The target is a carrier domain-containing protein from Paenibacillus, possibly a single domain of it.

Target sequence: MLYLNEQVIEETVKNYVKEFDRTTNLLGVTSVRNIIYILTDLENELGFQINDSFVREIKDLTVEKLIEVIPKHLK

Starting antibody Fv, numbered sequentially along each chain: VH: QVQLVQSGAEVKKPGSSVKVSCKASGYTFSSDFIHWVRQAPGQGLEWMGIIYVGSGETYYNQRFKGRVTITADESTSTAYMELSSLRSEDTAVYYCARQELLSLYVEYWGQGTLVTVSS VL: DIVMTQTPLSLSVTPGQPASISCRSSQSLSFPKGINHLHWYLQKPGQSPQLLIYKASNRFSGVPDRFSGSGSGTDFTLKISRVEAEDVGVYYCMQNFDNPQTFGQGTKLEIK

This is the structural model for those sequences.
Amino acid sequence: MLYLNEQVIEETVKNYVKEFDRTTNLLGVTSVRNIIYILTDLENELGFQINDSFVREIKDLTVEKLIEVIPKHLK
Amino acid sequence: QVQLVQSGAEVKKPGSSVKVSCKASGYTFSSDFIHWVRQAPGQGLEWMGIIYVGSGETYYNQRFKGRVTITADESTSTAYMELSSLRSEDTAVYYCARQELLSLYVEYWGQGTLVTVSS
Amino acid sequence: DIVMTQTPLSLSVTPGQPASISCRSSQSLSFPKGINHLHWYLQKPGQSPQLLIYKASNRFSGVPDRFSGSGSGTDFTLKISRVEAEDVGVYYCMQNFDNPQTFGQGTKLEIK
Repeated sequence: MLYLNEQVIEETVKNYVKEFDRTTNLLGVTSVRNIIYILTDLENELGFQINDSFVREIKDLTVEKLIEVIPKHLK
Repeated sequence: QVQLVQSGAEVKKPGSSVKVSCKASGYTFSSDFIHWVRQAPGQGLEWMGIIYVGSGETYYNQRFKGRVTITADESTSTAYMELSSLRSEDTAVYYCARQELLSLYVEYWGQGTLVTVSS
Repeated sequence: DIVMTQTPLSLSVTPGQPASISCRSSQSLSFPKGINHLHWYLQKPGQSPQLLIYKASNRFSGVPDRFSGSGSGTDFTLKISRVEAEDVGVYYCMQNFDNPQTFGQGTKLEIK
């Protein structure tokens, strides 16, 4: 489950960003539009809830941070 | 109610720098975007760049390459835009504007800060 | 950079008459999800810009229903069904499809 979630997160980002690693600041390599699409695609694929609590925990827009935080917000 | 209040007007000499502040209230200043946009007298709007407040990560319009620095201070709920090596062409009103993390549009704007660059 | 071209650059309208403003982008603003990343702002004299229409056709909260937006891809239109004195200002289209975000040149609306 944890390993599968990490793979889904990486593959979702790959739909929008060609070159990155888990620590890459996504704002530096893609548009705000794509960042919003990444988040909403992940919400749909992983069944987590984007709410104020989630938003406050995403201090960095990185794959590493998404992997850390999303499991805490699964429905 | 969301408010963005900017610092007051400034008069600067060519070659100097200016730092404009944008203080946010009415929401949690931590996980959203602040844009900076300028408007020269009688001209249109020009996008300068963006910061994600949570991380401090930025993207700058390459037209300002090397002259613009955008920062944020969560403890004071304040964003800053610094423009260096000022030229007379940099005379403009500078706006900050807020975009929520999941919003596809910019909704709230500061009142603007006039920066005049004259020799 | 995506170039946004507005026409006309100036309008003089008799109160109660319609107005129409065109915005054309140098590339499509429709992503595969069918969303148009085109927004309209009004800057009234002496004020900051204010959002009127987002995602091409959605009126922002508090915006009178005489304002409407339409279009997709590269061609977008803002319409005012009956111009009022309070509608005076400069109208901008803006794209956030890609960085850098860019504005049209603006369309100044005046009352005849």

All structures and binding outcomes described here were predicted by a model rather than measured.

## Trial 1: Light-chain D98T

The light-chain swap D98T, in CDR-L3, was expected to hurt binding. The aspartate had only grazed target S31, and the threonine variant could not be placed reliably on the target. So faint a contact did not explain the loss, though the missing negative charge may have mattered. The starting antibody remained the working design.

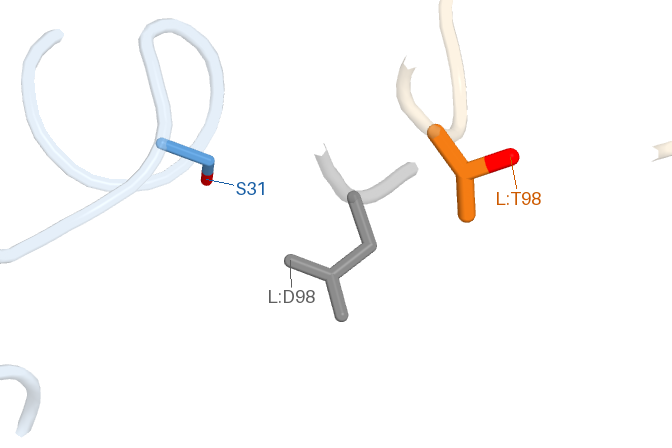
Light-chain D98T beside target S31, with the old side chain gray, the new one orange and the target blue. These views use one predicted model apiece and draw its polar contacts as dashes; the text counts only contacts that most of the models share.

## Trial 2: Heavy-chain G54N, light-chain D98S

Pairing heavy-chain G54N with light-chain D98S made the modelled interaction weaker. The CDR-H2 glycine had brushed target K59, and the aspartate target S31. With no dependable structure for the variant, neither swap could be singled out.

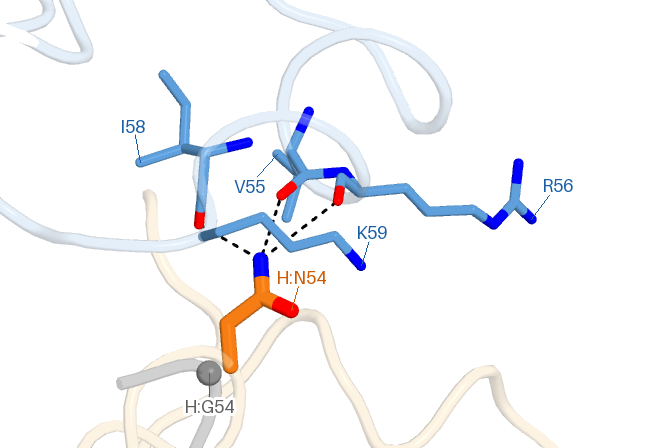
Heavy-chain G54N with target V55, R56, I58 and K59.

## Trial 3: Heavy-chain T28W, light-chain K33F

Heavy-chain T28W and light-chain K33F together were expected to hurt. The CDR-H1 threonine had hardly reached target R56, whereas the CDR-L1 lysine had rested against target Y37 and formed a salt bridge with target D41. Phenylalanine cannot supply that charge pairing, a plausible cost, but the new pose was uncertain and the tryptophan may have contributed.

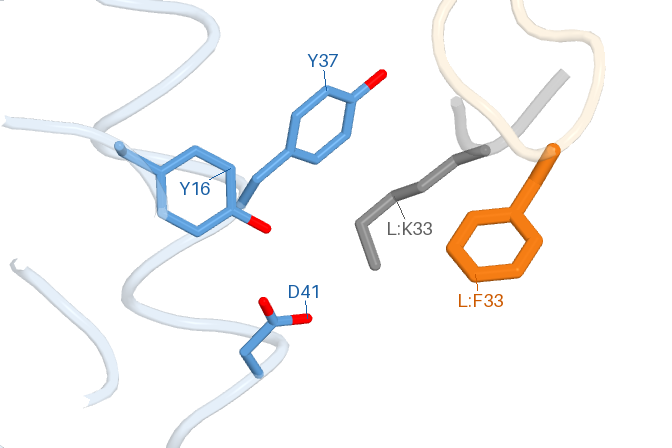
Light-chain K33F with target Y16, Y37 and D41.

## Trial 4: Heavy-chain G54L, light-chain D98G

With heavy-chain G54L and light-chain D98G, predicted binding weakened. The old residues had made only glancing contact with target K59 and S31, and no trustworthy pose emerged. Every variant lacking light-chain D98 had now fared worse, suggesting that the aspartate did more than its contacts showed.

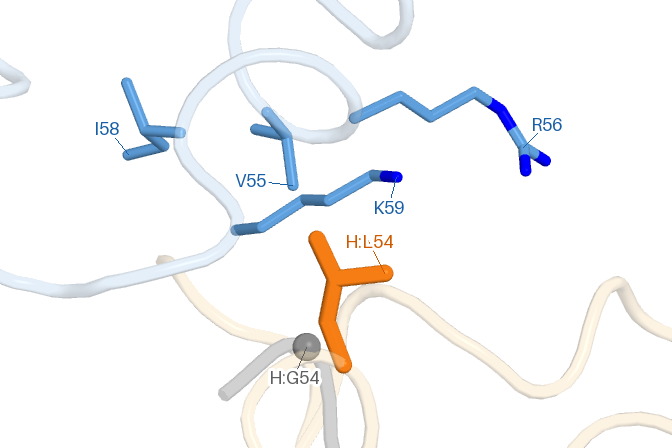
Heavy-chain G54L near target V55, R56, I58 and K59.

## Trial 5: Light-chain H37L

The modelled interaction became much weaker with light-chain H37L. This CDR-L1 histidine had packed against target R33 and Y37 and hydrogen-bonded to that tyrosine. Leucine has neither a flat ring nor polar side-chain atoms, which may be why the variant found no convincing pose.

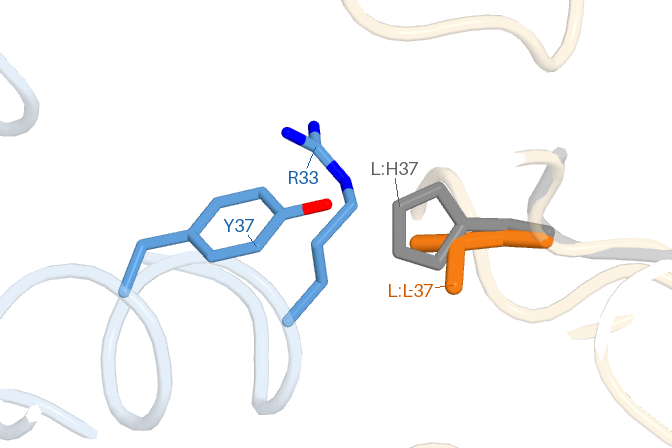
Light-chain H37L laid onto the earlier design's pose, with target R33 and Y37.

## Trial 6: Heavy-chain L101F

The modelled interaction became much stronger with heavy-chain L101F. Like the leucine before it, this CDR-H3 phenylalanine lay against target L39 and V55. The larger ring may have filled that hydrophobic patch better in this setting, although unchanged partners hardly explained so large a gain.

Nearby, heavy-chain S55 traded packing against target D60 for a hydrogen bond to the backbone of target K59, and heavy-chain L102 lost touch with target L39. This variant became the working design.

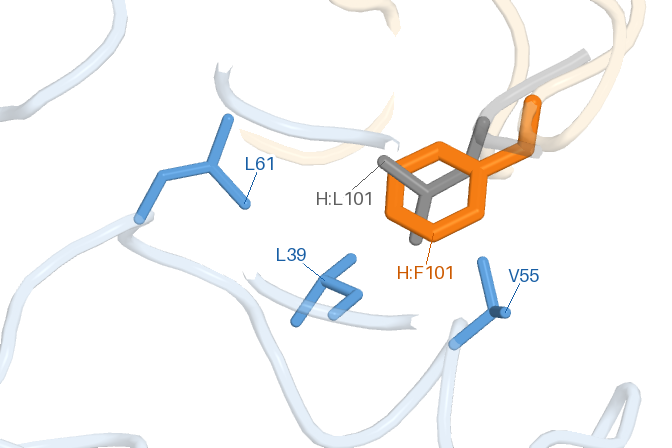
Heavy-chain L101F with target L39, V55 and L61.

## Trial 7: Light-chain H37F/F97L

Light-chain H37F/F97L was expected to hurt badly. Both original residues had packed against target R33, and the backbone of light-chain F97, in CDR-L3, had also hydrogen-bonded to it. The variant's placement was unreliable. Replacing histidine with phenylalanine kept a ring but removed the hydrogen-bond partner of target Y37, echoing trial 5, though the second swap could have shared the blame.

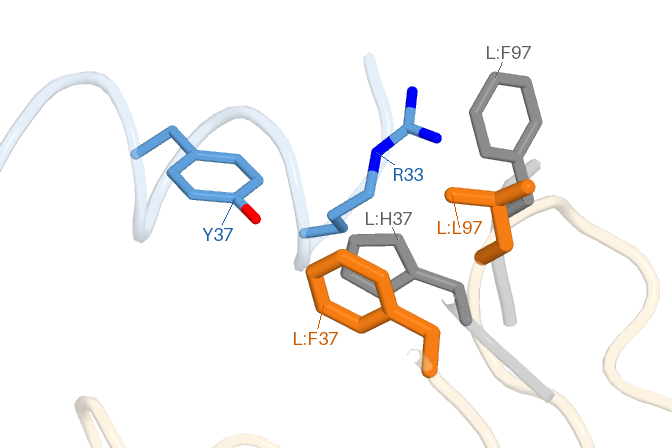
Light-chain H37F/F97L with target R33 and Y37.

## Trial 8: Heavy-chain Y52T

Predicted binding fell sharply with heavy-chain Y52T. The CDR-H2 tyrosine had hydrogen-bonded to the backbone of target I58 and leaned on target L61. Threonine also carries a hydroxyl but was probably too short to reach the same surface, though there was no reliable pose to confirm this.

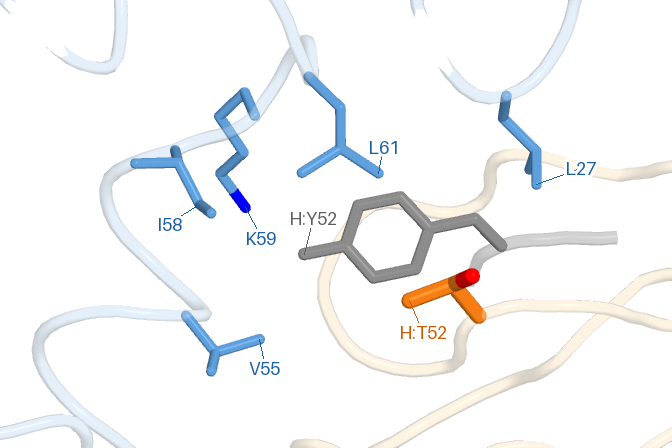
Heavy-chain Y52T with target L27, V55, I58, K59 and L61.

## Trial 9: Heavy-chain L102W, light-chain I35V

Combining heavy-chain L102W with light-chain I35V left the modelled interaction far weaker. In CDR-H3, leucine had touched target I50, while tryptophan also reached target I36, L39 and V55. In CDR-L1, the shorter valine nearly lost the isoleucine's contact with target Y37. Heavy-chain S55 also gave up the hydrogen bond gained in trial 6. Crowding by tryptophan or looser light-chain packing may have outweighed the added contacts.

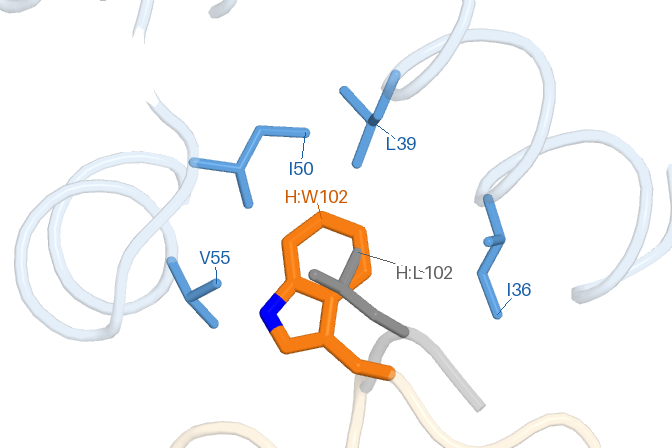
Heavy-chain L102W with target I36, L39, I50 and V55.

## Trial 10: Heavy-chain Y59R, light-chain N99E

Heavy-chain Y59R with light-chain N99E left predicted binding about the same. Where the CDR-H2 tyrosine had skimmed target L27 and G28, arginine hydrogen-bonded to the backbone of target G28 and T30. The CDR-L3 glutamate kept the asparagine's contact with target S31. However, heavy-chain Y52 lost its hold on target I58 and L61, perhaps cancelling the gains. Neither swap was kept.

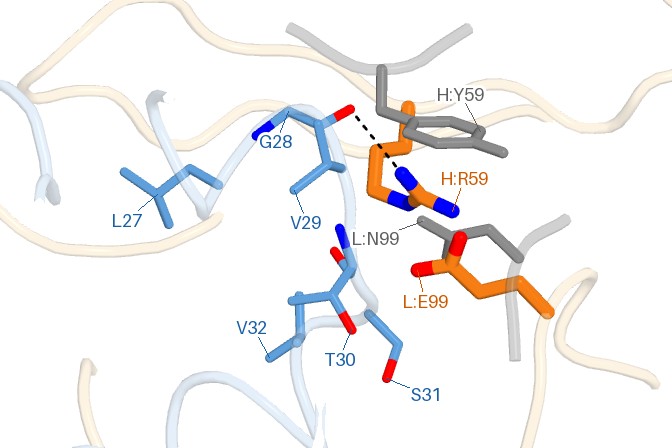
Heavy-chain Y59R and light-chain N99E with the target stretch from L27 to V32.

## Trial 11: Heavy-chain F33I

The CDR-H1 swap heavy-chain F33I was expected to hurt. Both side chains packed against target V32, but the contacts around them changed: heavy-chain S31 let go of target V55, and heavy-chain Y52 lost its hydrogen bond to target I58. A flat ring may have supported these neighbours better than branched isoleucine did.

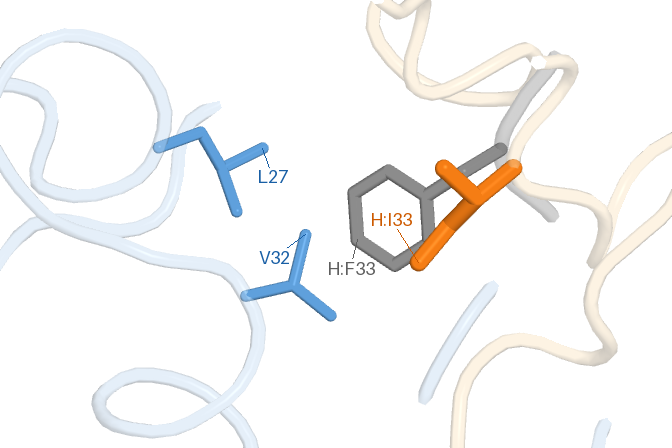
Heavy-chain F33I with target L27 and V32.

## Trial 12: Heavy-chain F33Y/L104Y

The double swap heavy-chain F33Y/L104Y was expected to help. Heavy-chain Y33 kept the contact with target V32 and added target L27 and L61. In CDR-H3, heavy-chain Y104 kept the leucine's contacts with target I36 and Y37 and extended to target R33. Tyrosine plausibly suited this mixed surface, since its ring can lie against both hydrophobic side chains and arginine.

Light-chain D98 also gained a salt bridge with target R33, and the backbone of light-chain F97 hydrogen-bonded to target S31. Both swaps entered the working design, although this trial alone could not divide the credit.

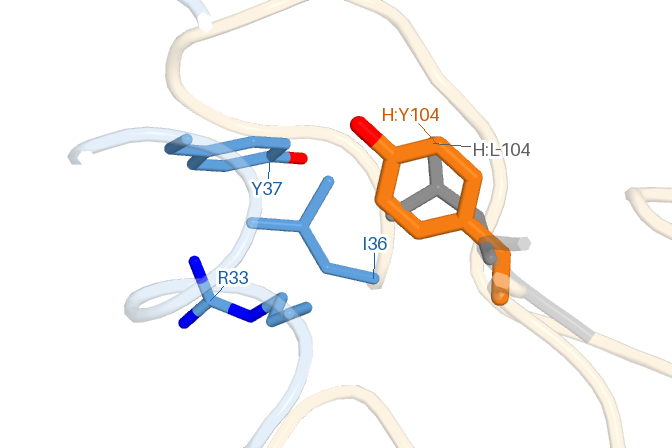
Heavy-chain L104Y with target R33, I36 and Y37.

## Trial 13: Heavy-chain Y104E, light-chain P32I

Heavy-chain Y104E plus light-chain P32I greatly weakened the modelled interaction. The tyrosine's packing across target R33, I36 and Y37 shrank to a faint touch on I36, a poor partner for charged glutamate. In CDR-L1, proline had met target Y37, whereas isoleucine met target Y16, and neighbouring light-chain K33 lost its salt bridge with target D41. Either swap could have unsettled the grip on this helix.

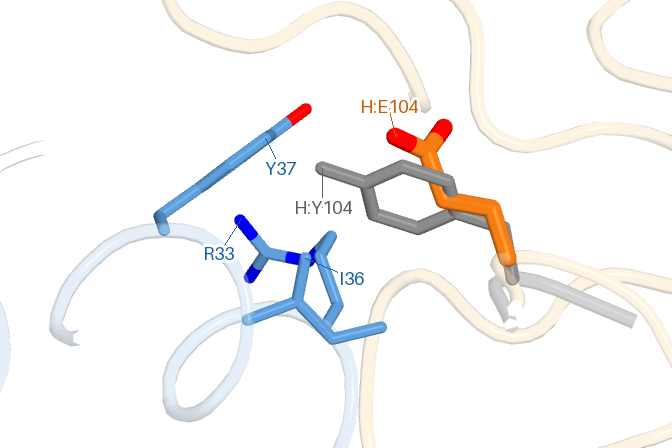
Heavy-chain Y104E with target R33, I36 and Y37.

## Trial 14: Heavy-chain E57A

Little changed in predicted binding with heavy-chain E57A. Alanine preserved the CDR-H2 glutamate's contact with target N25 and added target L27, while heavy-chain I50 slipped off that leucine. The negative charge seemed dispensable here, but the swap was not carried forward.

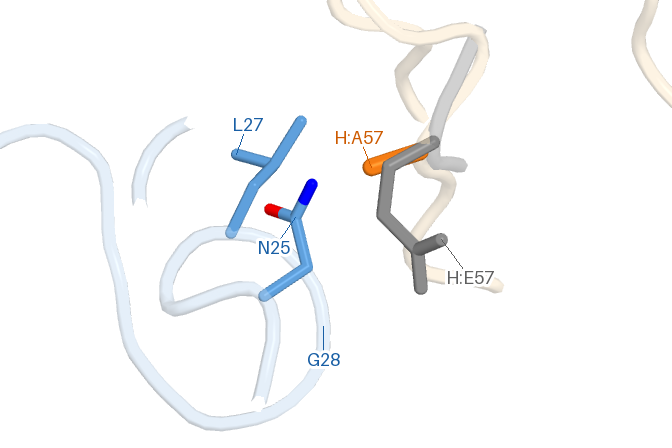
Heavy-chain E57A with target N25, L27 and G28.

## Trial 15: Heavy-chain F101E, light-chain F97L

Together, heavy-chain F101E and light-chain F97L were expected to hurt severely. The heavy-chain phenylalanine had covered target L39, V55 and L61. With glutamate there, the antibody took a different pose, setting the new residue against target K59 and hydrogen-bonding it to the backbone of target D60, close to that residue's like charge. The light-chain leucine still contacted target R33 and added target V32. The cost of burying a charge in a hydrophobic patch may have driven the shift, but the swaps were not tested separately.

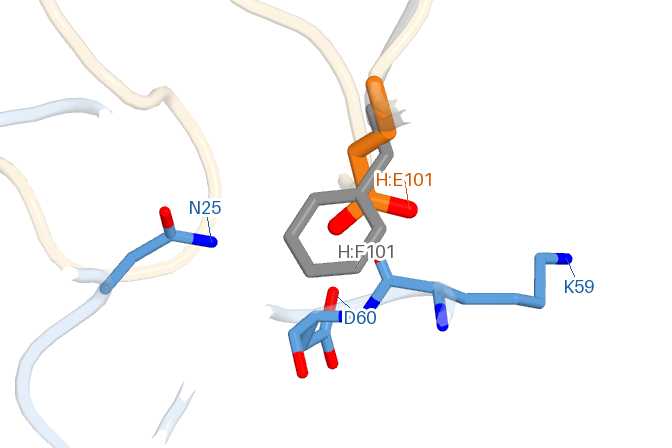
Heavy-chain F101E with target N25, K59 and D60, the old binder laid onto the new pose.

## Trial 16: Heavy-chain Y33F/F101L

Restoring two starting residues through heavy-chain Y33F/F101L left the modelled interaction essentially unchanged. Phenylalanine matched the tyrosine's contacts with target L27, V32 and L61, while leucine held target L39 and V55 but no longer reached L61. The working design stayed as it was.

This variant differed from the start only by heavy-chain L104Y, yet it kept pace with a much improved design. That pointed to a substantial contribution from heavy-chain Y104, and suggested that the benefit of heavy-chain F101 depended on its surroundings.

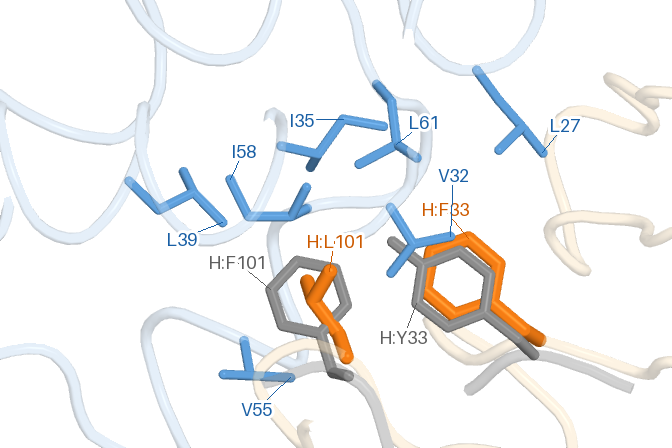
Heavy-chain Y33F/F101L with target residues including L27, V32, L39, V55 and L61.

## Trial 17: Heavy-chain V53P, light-chain P32K

With heavy-chain V53P and light-chain P32K, predicted binding strengthened. Neither valine nor proline made lasting target contact from CDR-H2, and the CDR-L1 lysine only brushed target N15, Y16 and Y37, where proline had packed against Y37. Their neighbours shifted: light-chain F31 settled against target Y16, and heavy-chain Y52 exchanged its hydrogen bond to target I58 for packing against target K59.

Direct contacts did not explain the gain. Because proline restricts the backbone, adding or removing it may have reshaped either loop. Both swaps joined the working design.

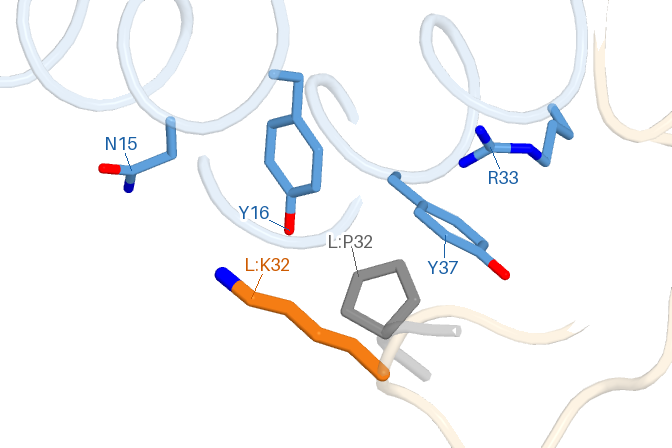
Light-chain P32K with target N15, Y16, R33 and Y37.

## Trial 18: Heavy-chain E57G/L102D

Heavy-chain E57G/L102D made the modelled interaction weaker. Glycine retained little of the glutamate's packing against target N25 and L27, and aspartate left the leucine's partner, target I50, and merely grazed target I36. Since alanine had been tolerated at heavy-chain position 57, a charge beside hydrophobic residues seemed the likelier problem, although glycine's flexibility could also have mattered. Neither swap was kept.

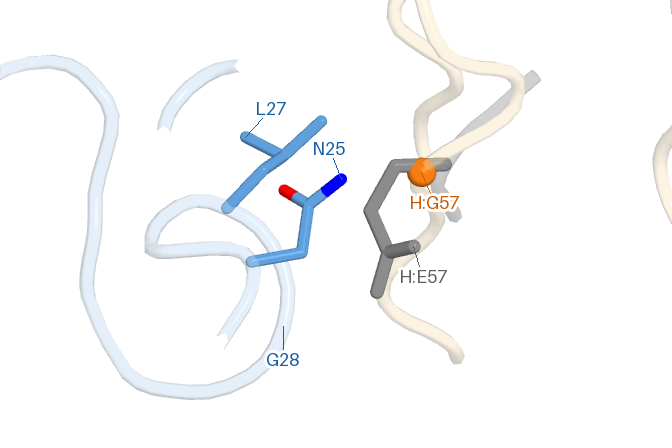
Heavy-chain E57G with target N25, L27 and G28.

## What this target wants

The best design came from trial 17, carrying heavy-chain F33Y/V53P/L101F/L104Y and light-chain P32K. Its interface was modelled with confidence, and its predicted binding was far stronger than at the start.

Final sequence: VH: QVQLVQSGAEVKKPGSSVKVSCKASGYTFSSDYIHWVRQAPGQGLEWMGIIYPGSGETYYNQRFKGRVTITADESTSTAYMELSSLRSEDTAVYYCARQEFLSYYVEYWGQGTLVTVSS VL: DIVMTQTPLSLSVTPGQPASISCRSSQSLSFKKGINHLHWYLQKPGQSPQLLIYKASNRFSGVPDRFSGSGSGTDFTLKISRVEAEDVGVYYCMQNFDNPQTFGQGTKLEIK

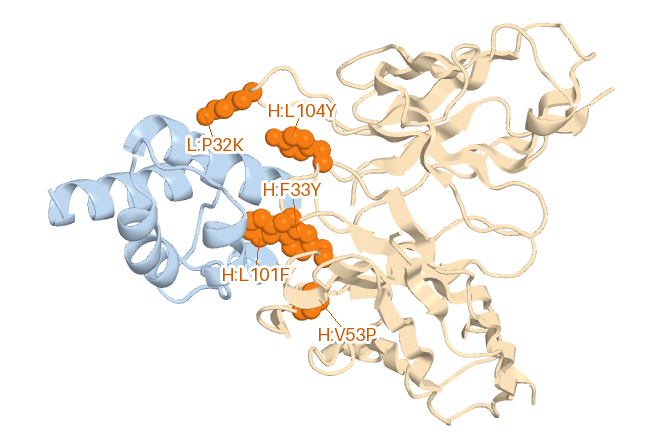
The whole final complex, with the target pale blue, the binder pale orange and side chains that differ from the start as orange spheres.

The predictions favored hydrophobic and aromatic side chains in CDR-H3. Heavy-chain position 104 did best as tyrosine across target R33, I36 and Y37. Heavy-chain position 101 suited phenylalanine against target L39, V55 and L61, with leucine workable once that tyrosine was present, and heavy-chain L102 covered target I50. They also favored an aromatic ring at heavy-chain position 33, beside target L27 and V32, and tyrosine at heavy-chain position 52. Heavy-chain positions 57 and 59 appeared more forgiving.

On the light chain, the favored chemistry was more polar: H37 hydrogen-bonding to target Y37, light-chain K33 pairing with target D41, and light-chain D98 pairing with target R33, against which light-chain F97 packed. Heavy-chain P53 and light-chain K32 were favored as a pair despite little direct contact.

The predictions argued against replacing light-chain H37 or D98 and against shrinking the rings at heavy-chain positions 33 and 52. Acidic residues at heavy-chain positions 101, 102 and 104, tryptophan at heavy-chain position 102 and leucine at light-chain position 97 also looked best avoided, though each was tried only alongside another swap.